User: How does this antibody Fv sit on its target, a polymerase beta nucleotidyltransferase domain-containing protein from Bacillota?

Starting design: VH: EVQLVESGGGLVQPGGSLRLSCAASGFTYVEYSTNWVRQAPGKGLEWVGEIIIFGKYSTTHYAESVKGRFTISRDDSKNSLYLQMNSLKTEDTAVYYCARRLGELDEDGDYTFTKYPWGQGTTVTVSS VL: DIVMTQTPLSLSVTPGQPASISCKSSQSLVLLEGYTQLNWVLQKPGQSPQRLIYEVSNRDSGVPDRFSGSGSGTDFTLKISRVEAEDVGVYYCMQSLNYYTFGQGTKLEIK

Target: MIPFIEEIEDIKNQLIKLYNPSKIILFGSCAKGIAKKDSDIDLCVIGDYDNKKNRLMDMLINIESYRDIDFILYRETEWIKYIQDTATFASLINREGVVLYG

Here is the predicted structure of the unmutated complex.
């Protein structure tokens, strides 16, 4: 069972509205079902953007949440390449994460 | 330039323990993997295990020959990784290298993994 | 495990002449079209290993253009167009598709 499901769904809907991502994946302790009361929500967002650092900053400013959120961003081309490479963190997220959208 | 320095090698008896370190200097990277590779005297290269690091996250994998005996860990306060070797056997005698695969951002902000520095190695001898 | 098989295991070359090293994998190393997880590593005498080539044919920074890699699927080749004295050492092919596996190594010597 995914903890904090109402908060996570709200964050997902904000991300879709603001950024039109191609995929959103929950990972980390929430995805593993071992989250504690004060755990962060860890989200991998796959989509199109011009500059990763600027998109991350924009997301941190504009996504409203009671909990801290850790975002990891990939472009679609970056994601496709690296999920097949077992030596990347993208491959771990793809294998162990919970797809929320896309 | 990223430089890796292994340390902690030495002489140990079978059944003993030893902890190797892999220290890095140069740039700090958000994502990288570190592999331990060993070379027994007069032999070729053998992969031992890896740790994949992305910021605060990490995961480890091991060769079957060392699984359950060796553990890779990180020190959050330092640019150092450790290989804890327990229940050592004579066949673990080797020079141990750490090698890293570094994630860099290109002009478009995408990761590339084109740099793969190796350390100079540290020697482990398991002998009675 | 993916088995990597190199031939020859030893090679003696006159300076200025070409050299060729073959590597075969027990299964395809293709992840995706254009992405094949085959690398070449050189260990010079008394030194640690250093990667020469990644993804079949891409030379690492500082690797001379006399080194070239080629191949597909399970069959790969490293060529040195004109061997120089500094090229002596042991050459390993290495797959990076499923963790890592090294070939046995090819010792290159100058005769």
């Amino acid at each position: 069972m995914i903890p904090f499901i109402e908060e996570i769904e709200d964050i997902k809907n904000q991300l879709i509205k603001l950024y039109n991502p191609s995929k959103i994946i929950l990972f980390g302790s929430c995805a593993k079902g071992i989250a504690k009361k004060d755990s962060d929500i860890d989200l991998c967002v796959i989509g199109d953007y011009d500059n990763k650092k600027n998109r991350l900053m924009d997301m941190l400013i504009n996504i409203e949440s009671y909990r801290d959120i850790d975002f990891i961003l990939y472009r679609e081309t970056e994601w496709i390449k690296y999920i097949q490479d077992t030596a990347t963190f993208a491959s771990l997220i793809n294998r162990e994460g919970v797809v929320l959208y896309g | 330039e990223v430089q890796l320095v292994e340390s902690g090698g030495g002489l140990v008896q079978p059944g003993g323990s030893l902890r190797l370190s892999c220290a890095a200097s140069g740039f700090t990277y958000v994502e990288y993997s570190t592999n331990w590779v060993r070379q027994a005297p007069g032999k070729g290269l053998e992969w031992v295990g890896e740790i994949i690091i992305f910021g605060k996250y990490s995961t480890t994998h091991y060769a079957e020959s060392v699984k359950g005996r060796f553990t890779i860990s990180r020190d959050d306060s330092k640019n150092s990784l450790y290989l804890q070797m327990n229940s050592l056997k004579t066949e673990d005698t080797a020079v141990y290298y750490c090698a890293r695969r570094l994630g860099e951002l290109d002009e478009d902000g995408d990761y590339t993994f084109t740099k793969y520095p190796w350390g100079q190695g540290t020697t482990v001898t398991v002998s009675s | 495990d993916i088995v990597m098989t190199q031939t020859p295991l030893s090679l003696s070359v006159t300076p200025g002449q070409p050299a060729s090293i073959s590597c075969k994998s027990s299964q395809s190393l293709v992840l995706l079209e254009g992405y094949t997880q085959l690398n070449w590593v050189l260990q010079k005498p008394g030194q640690s290993p250093q990667r020469l080539i990644y993804e079949v044919s891409n030379r690492d920074s500082g690797v001379p253009d006399r080194f070239s890699g080629s191949g597909s699927g399970t069959d790969f080749t490293l060529k040195i167009s004109r061997v120089e004295a500094e090229d002596v050492g042991v050459y390993y092919c290495m797959q990076s598709l499923n963790y890592y596996t090294f070939g046995q190594g090819t010792k290159l010597e100058i005769k």

Expert: The heavy chain makes most of the contacts. Binder residues carry H: or L: for heavy or light, target residues have no prefix, and numbering is sequential along each chain. In CDR-H2, H:F54 and H:Y57 cover hydrophobic I72 and F89, while H:K56 pairs with D40 and D70. CDR-H3 forms salt bridges to D85 and R75, and CDR-L1 rests against K81 and Q84. All structures and changes in binding here are predictions, not measurements.

User: What does H:R101W + H:D110N do?

Expert: Predicted affinity is lower, so the start remains the baseline. These CDR-H3 replacements remove the charges that pair H:R101 with D85 and H:D110 with R75. That may explain the drop, but the variant cannot be placed reliably, so its new contacts are unknown.

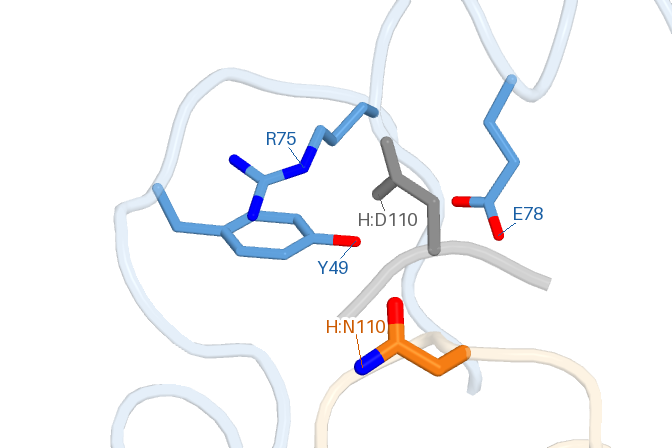
H:D110N is overlaid on the earlier pose, with the old side chain gray, the new one orange, and target Y49, R75 and E78 blue. In every panel, a dashed line is a polar contact in that particular model; the text follows the consensus of the predictions, so the two can differ.

User: And H:T59M + H:D110Y?

Expert: This variant also has lower predicted affinity. In the baseline, H:T59 touches L92, and H:D110 pairs with R75 despite nearby acidic E78. Tyrosine gives up that charge and both replacements add bulk, but without a dependable pose either explanation is tentative.

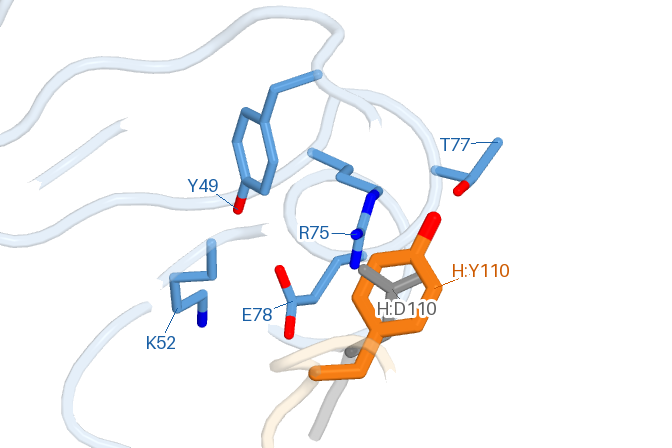
H:D110Y is shown with target K52, R75 and E78.

User: What about H:K56N alone?

Expert: It lowers predicted affinity. Lysine bridges to D40 and D70, and a shorter, neutral asparagine probably cannot satisfy that acidic patch, although the variant's placement is uncertain.

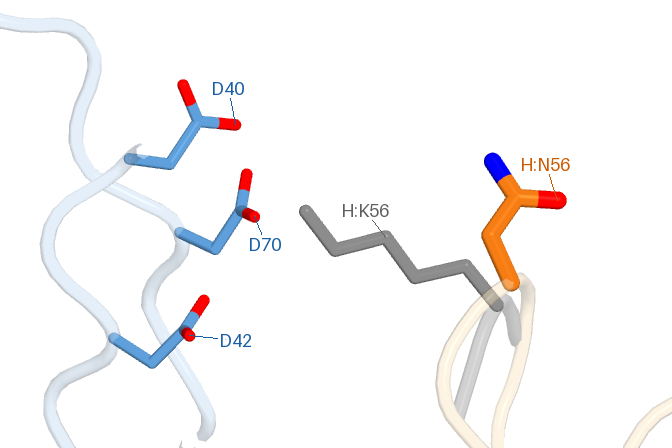
H:K56N appears with target D40, D42 and D70.

User: How does L:Y35I + L:Y100R fare?

Expert: Predicted affinity is higher, and this becomes the baseline. In CDR-L1, isoleucine lies against K81 as tyrosine does. In CDR-L3, the old tyrosine grazes A87, while arginine grazes both T86 and A87. Such similar contacts do not explain the gain, and neither replacement can be credited alone.

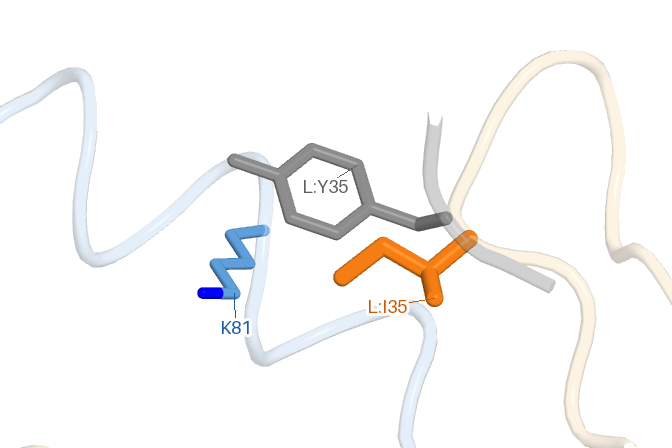
L:Y35I is shown beside target K81.

User: What happens with H:Y111N?

Expert: It gives higher predicted affinity and joins the baseline. This CDR-H3 position keeps its backbone hydrogen bond to Y82 but loses the one to E78. Nearby, H:D108 gains a salt bridge to R75, while H:G109 loses its backbone bond to K52 and H:D110 its packing against R75. The smaller side chain may let the loop settle differently.

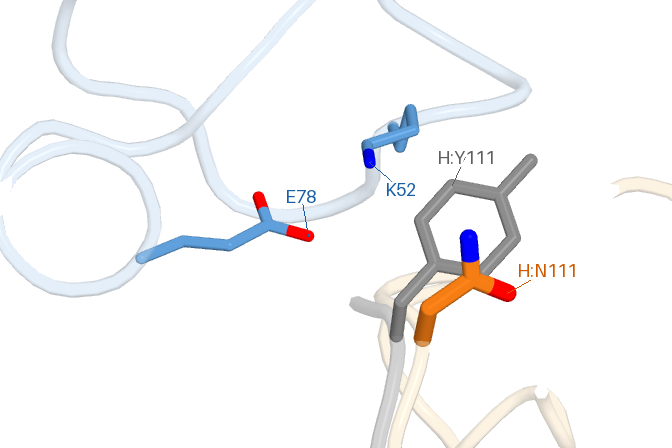
H:Y111N is drawn with target K52 and E78.

User: And H:E107T + L:E33R?

Expert: Predicted affinity comes out lower, so neither is kept. H:T107 still skims N51, and L:R33 still leans on I80. However, the salt bridges from H:D108 to R75 and H:D110 to K52 disappear, suggesting an indirect cost in CDR-H3.

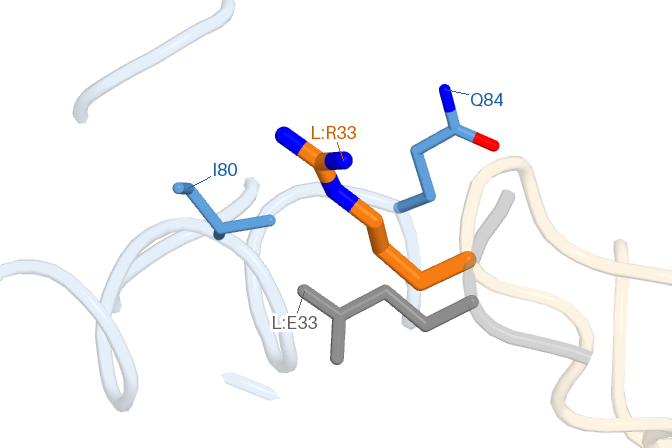
L:E33R appears with target I80 and Q84.

User: What does H:R101N + L:L32E give?

Expert: Much lower predicted affinity. H:R101 forms a salt bridge with D85 and a hydrogen bond to the A87 backbone, whereas asparagine hardly reaches D85. L:L32 rests on Q84, whereas glutamate finds no lasting contact. Either loss could outweigh the new contact between H:I52 and F89.

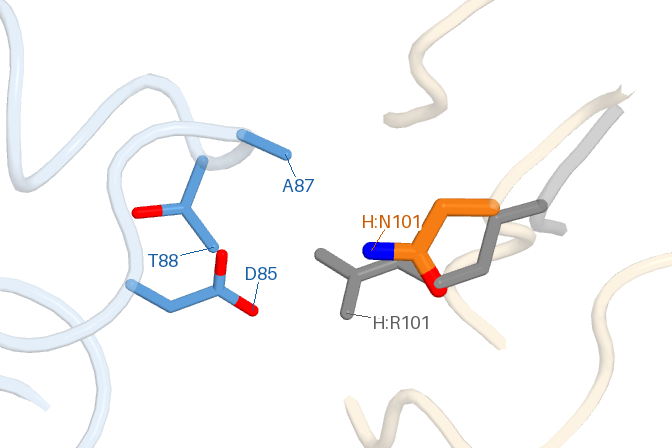
H:R101N is shown with target D85, A87 and T88.

User: How about H:Y57L + L:I35Y?

Expert: Predicted affinity is far lower. Leucine keeps F27 and F89 but loses I72 and D42, having no hydroxyl to hydrogen-bond with the aspartate. The H:D108 bridge to R75 and H:D110 bridge to K52 also go. The restored L:Y35 still meets K81, but it undoes part of an earlier favorable pair and may share the blame.

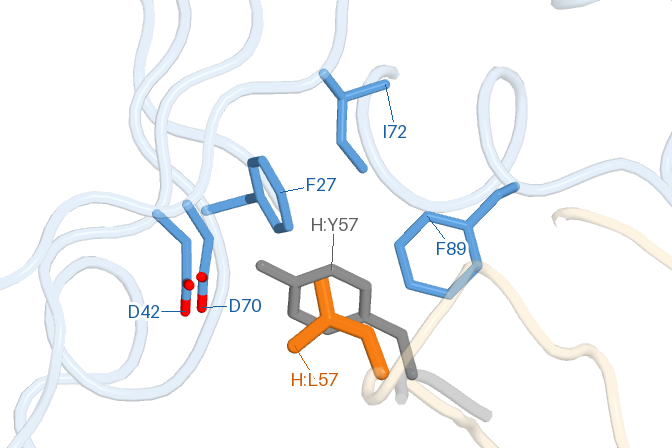
H:Y57L is drawn among target F27, D42, I72 and F89.

User: And H:I52Y + L:L97P?

Expert: The pair lowers predicted affinity sharply, and no trustworthy pose emerges. In the baseline, H:I52 fits against A87 and T88, and the L:L97 backbone bonds to T86. Tyrosine might crowd the former site, while proline might distort CDR-L3.

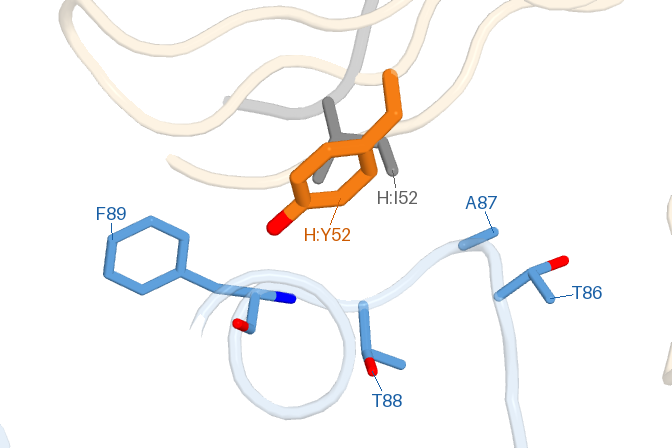
H:I52Y appears with target T86, A87, T88 and F89.

User: What comes of H:F54M + H:Y57G?

Expert: Predicted affinity is much lower than the baseline's. Methionine preserves contact with I72 and F89, but glycine only brushes F89, giving up F27, D42 and I72. Losing the tyrosine is the likeliest cause, although it is not isolated and CDR-H3 also trades salt bridges for other contacts.

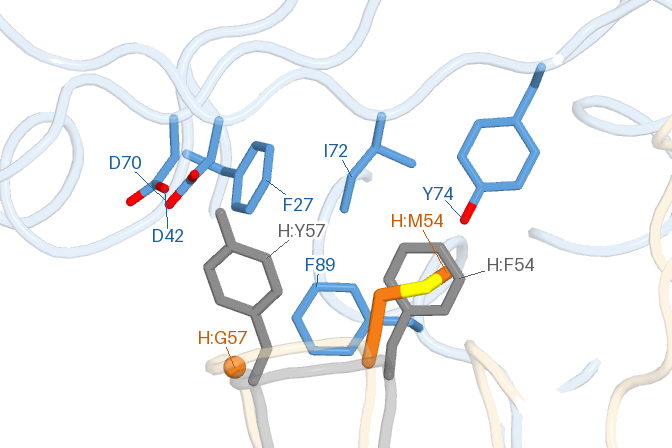
H:F54M + H:Y57G is shown with target F27, D42, I72 and F89.

User: What about H:T59Q + H:E107T?

Expert: Here predicted affinity is lower. Glutamine keeps the L92 contact and threonine stays at the edge of N51, so the contacts offer no explanation. Both variants containing H:E107T fall behind, but it is never tested alone.

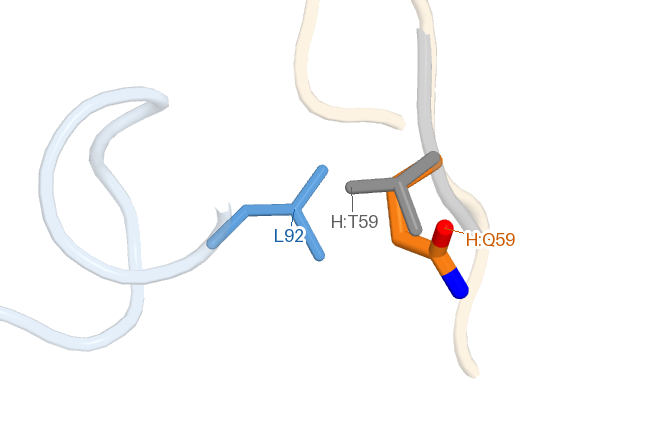
H:T59Q is drawn beside target L92.

User: And H:R101E + L:L32Y?

Expert: This variant has far lower predicted affinity, and its position on the target is unresolved. Glutamate puts a negative charge where arginine pairs with D85, so repulsion is plausible. Replacing the leucine against Q84 with a larger ring could also contribute.

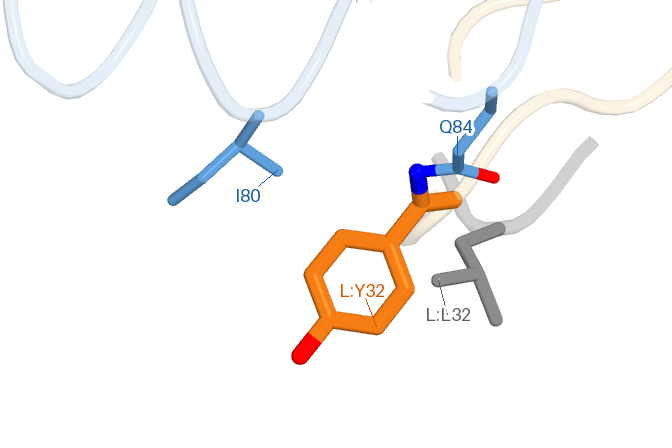
L:L32Y appears with target I80 and Q84.

User: How does H:F54Y + L:L31Y do?

Expert: Predicted affinity is lower, leaving the baseline unchanged. H:Y54 retains I72 and F89, and L:Y31 reaches I83 as well as Q84. Elsewhere, H:I52 gains packing against F89 and H:D110 against R75. These added contacts do not account for the decline.

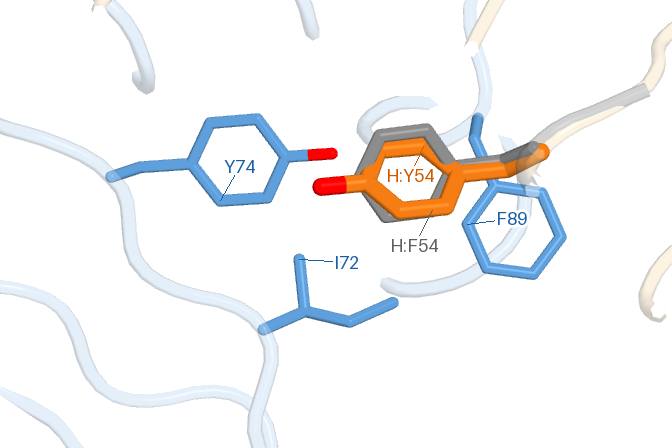
H:F54Y is shown with target I72, Y74 and F89.

User: And H:F54Y + H:T112H?

Expert: With this pair predicted affinity is higher, and both enter the baseline. H:Y54 keeps I72 and F89, and histidine, like threonine, only grazes Y82. The H:E107 and H:G109 backbones gain hydrogen bonds to N51 and K52, respectively, and H:D110 settles against R75, while the bridges from H:D108 to R75 and H:D110 to K52 are lost. Comparison with the previous variant suggests that the partner replacement matters, leaving the effect of H:F54Y itself unknown.

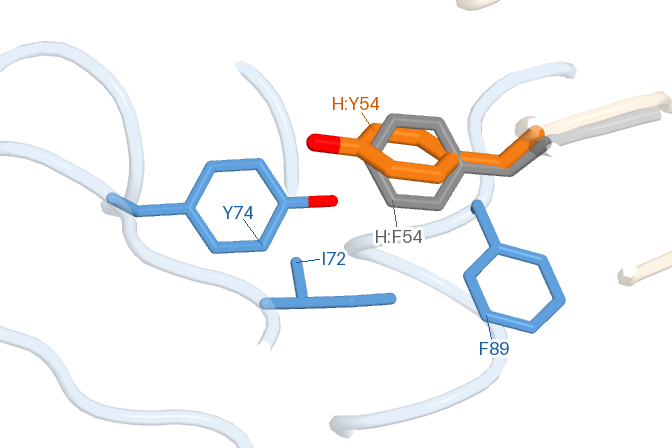
H:F54Y is drawn beside target I72, Y74 and F89.

User: What does H:S33R + L:L32K do?

Expert: It makes predicted affinity much lower. Small H:S33 in CDR-H1 lies at the fringe of A87, and the L:L32 backbone bonds to Q84. Long, positive side chains may fit poorly here, but the modelled pose is too uncertain to tell.

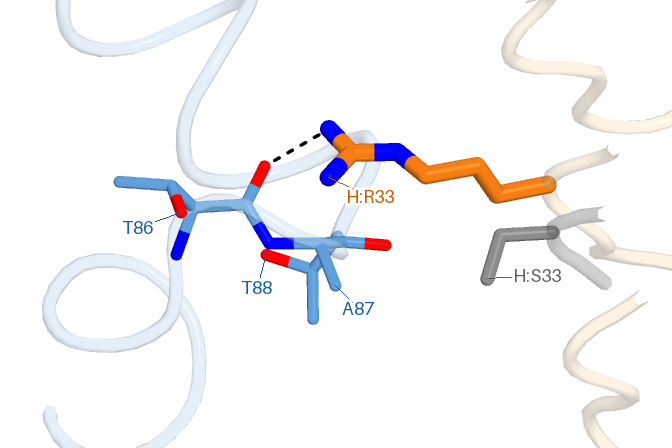
H:S33R appears with target T86, A87 and T88.

User: And H:Y57R + L:E33D?

Expert: Predicted affinity is far lower. Arginine keeps F27 and F89 and forms a salt bridge with D42, but it loses I72, and H:K56 loses its bridge to D40. L:D33 remains peripheral, near I80. The new charge pair seems a poor substitute for tyrosine's ring and hydroxyl.

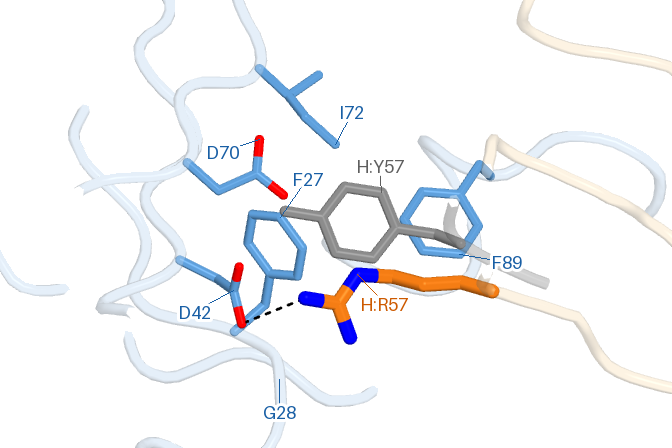
H:Y57R is shown among target F27, D42, D70, I72 and F89.

User: Which design ranks highest overall?

Expert: The one carrying H:F54Y + H:Y111N + H:T112H + L:Y35I + L:Y100R. Its predicted affinity is far higher than the start's, with moderate confidence in the modelled interface.

Final design: VH: EVQLVESGGGLVQPGGSLRLSCAASGFTYVEYSTNWVRQAPGKGLEWVGEIIIYGKYSTTHYAESVKGRFTISRDDSKNSLYLQMNSLKTEDTAVYYCARRLGELDEDGDNHFTKYPWGQGTTVTVSS VL: DIVMTQTPLSLSVTPGQPASISCKSSQSLVLLEGITQLNWVLQKPGQSPQRLIYEVSNRDSGVPDRFSGSGSGTDFTLKISRVEAEDVGVYYCMQSLNYRTFGQGTKLEIK

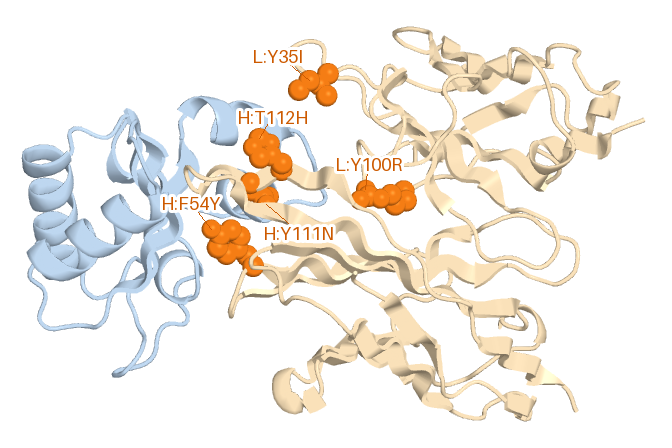
The final complex shows the target in pale blue, the binder in pale orange, and side chains that differ from the start as orange spheres.

User: What does this target want from a binder?

Expert: The predictions favor a CDR-H2 suited to a hydrophobic patch with an acidic rim. That means H:Y57 to cover F27, I72 and F89 while bonding to D42, an aromatic such as H:Y54 alongside it, and positive H:K56 facing D40 and D70. H:I52 and H:T59 supply compact contacts nearby.

In CDR-H3, they favor positive H:R101 opposite D85, negative H:D110 opposite R75, and small, polar H:N111, with H:F113 lying against Y82 and T88. Aliphatic L:L31, L:L32 and L:I35 line the region around K81 and Q84.

They argue against removing those charges, replacing H:Y57, or adding bulk near A87, though most of that evidence comes from paired replacements. An extra contact or salt bridge does not by itself ensure higher predicted affinity.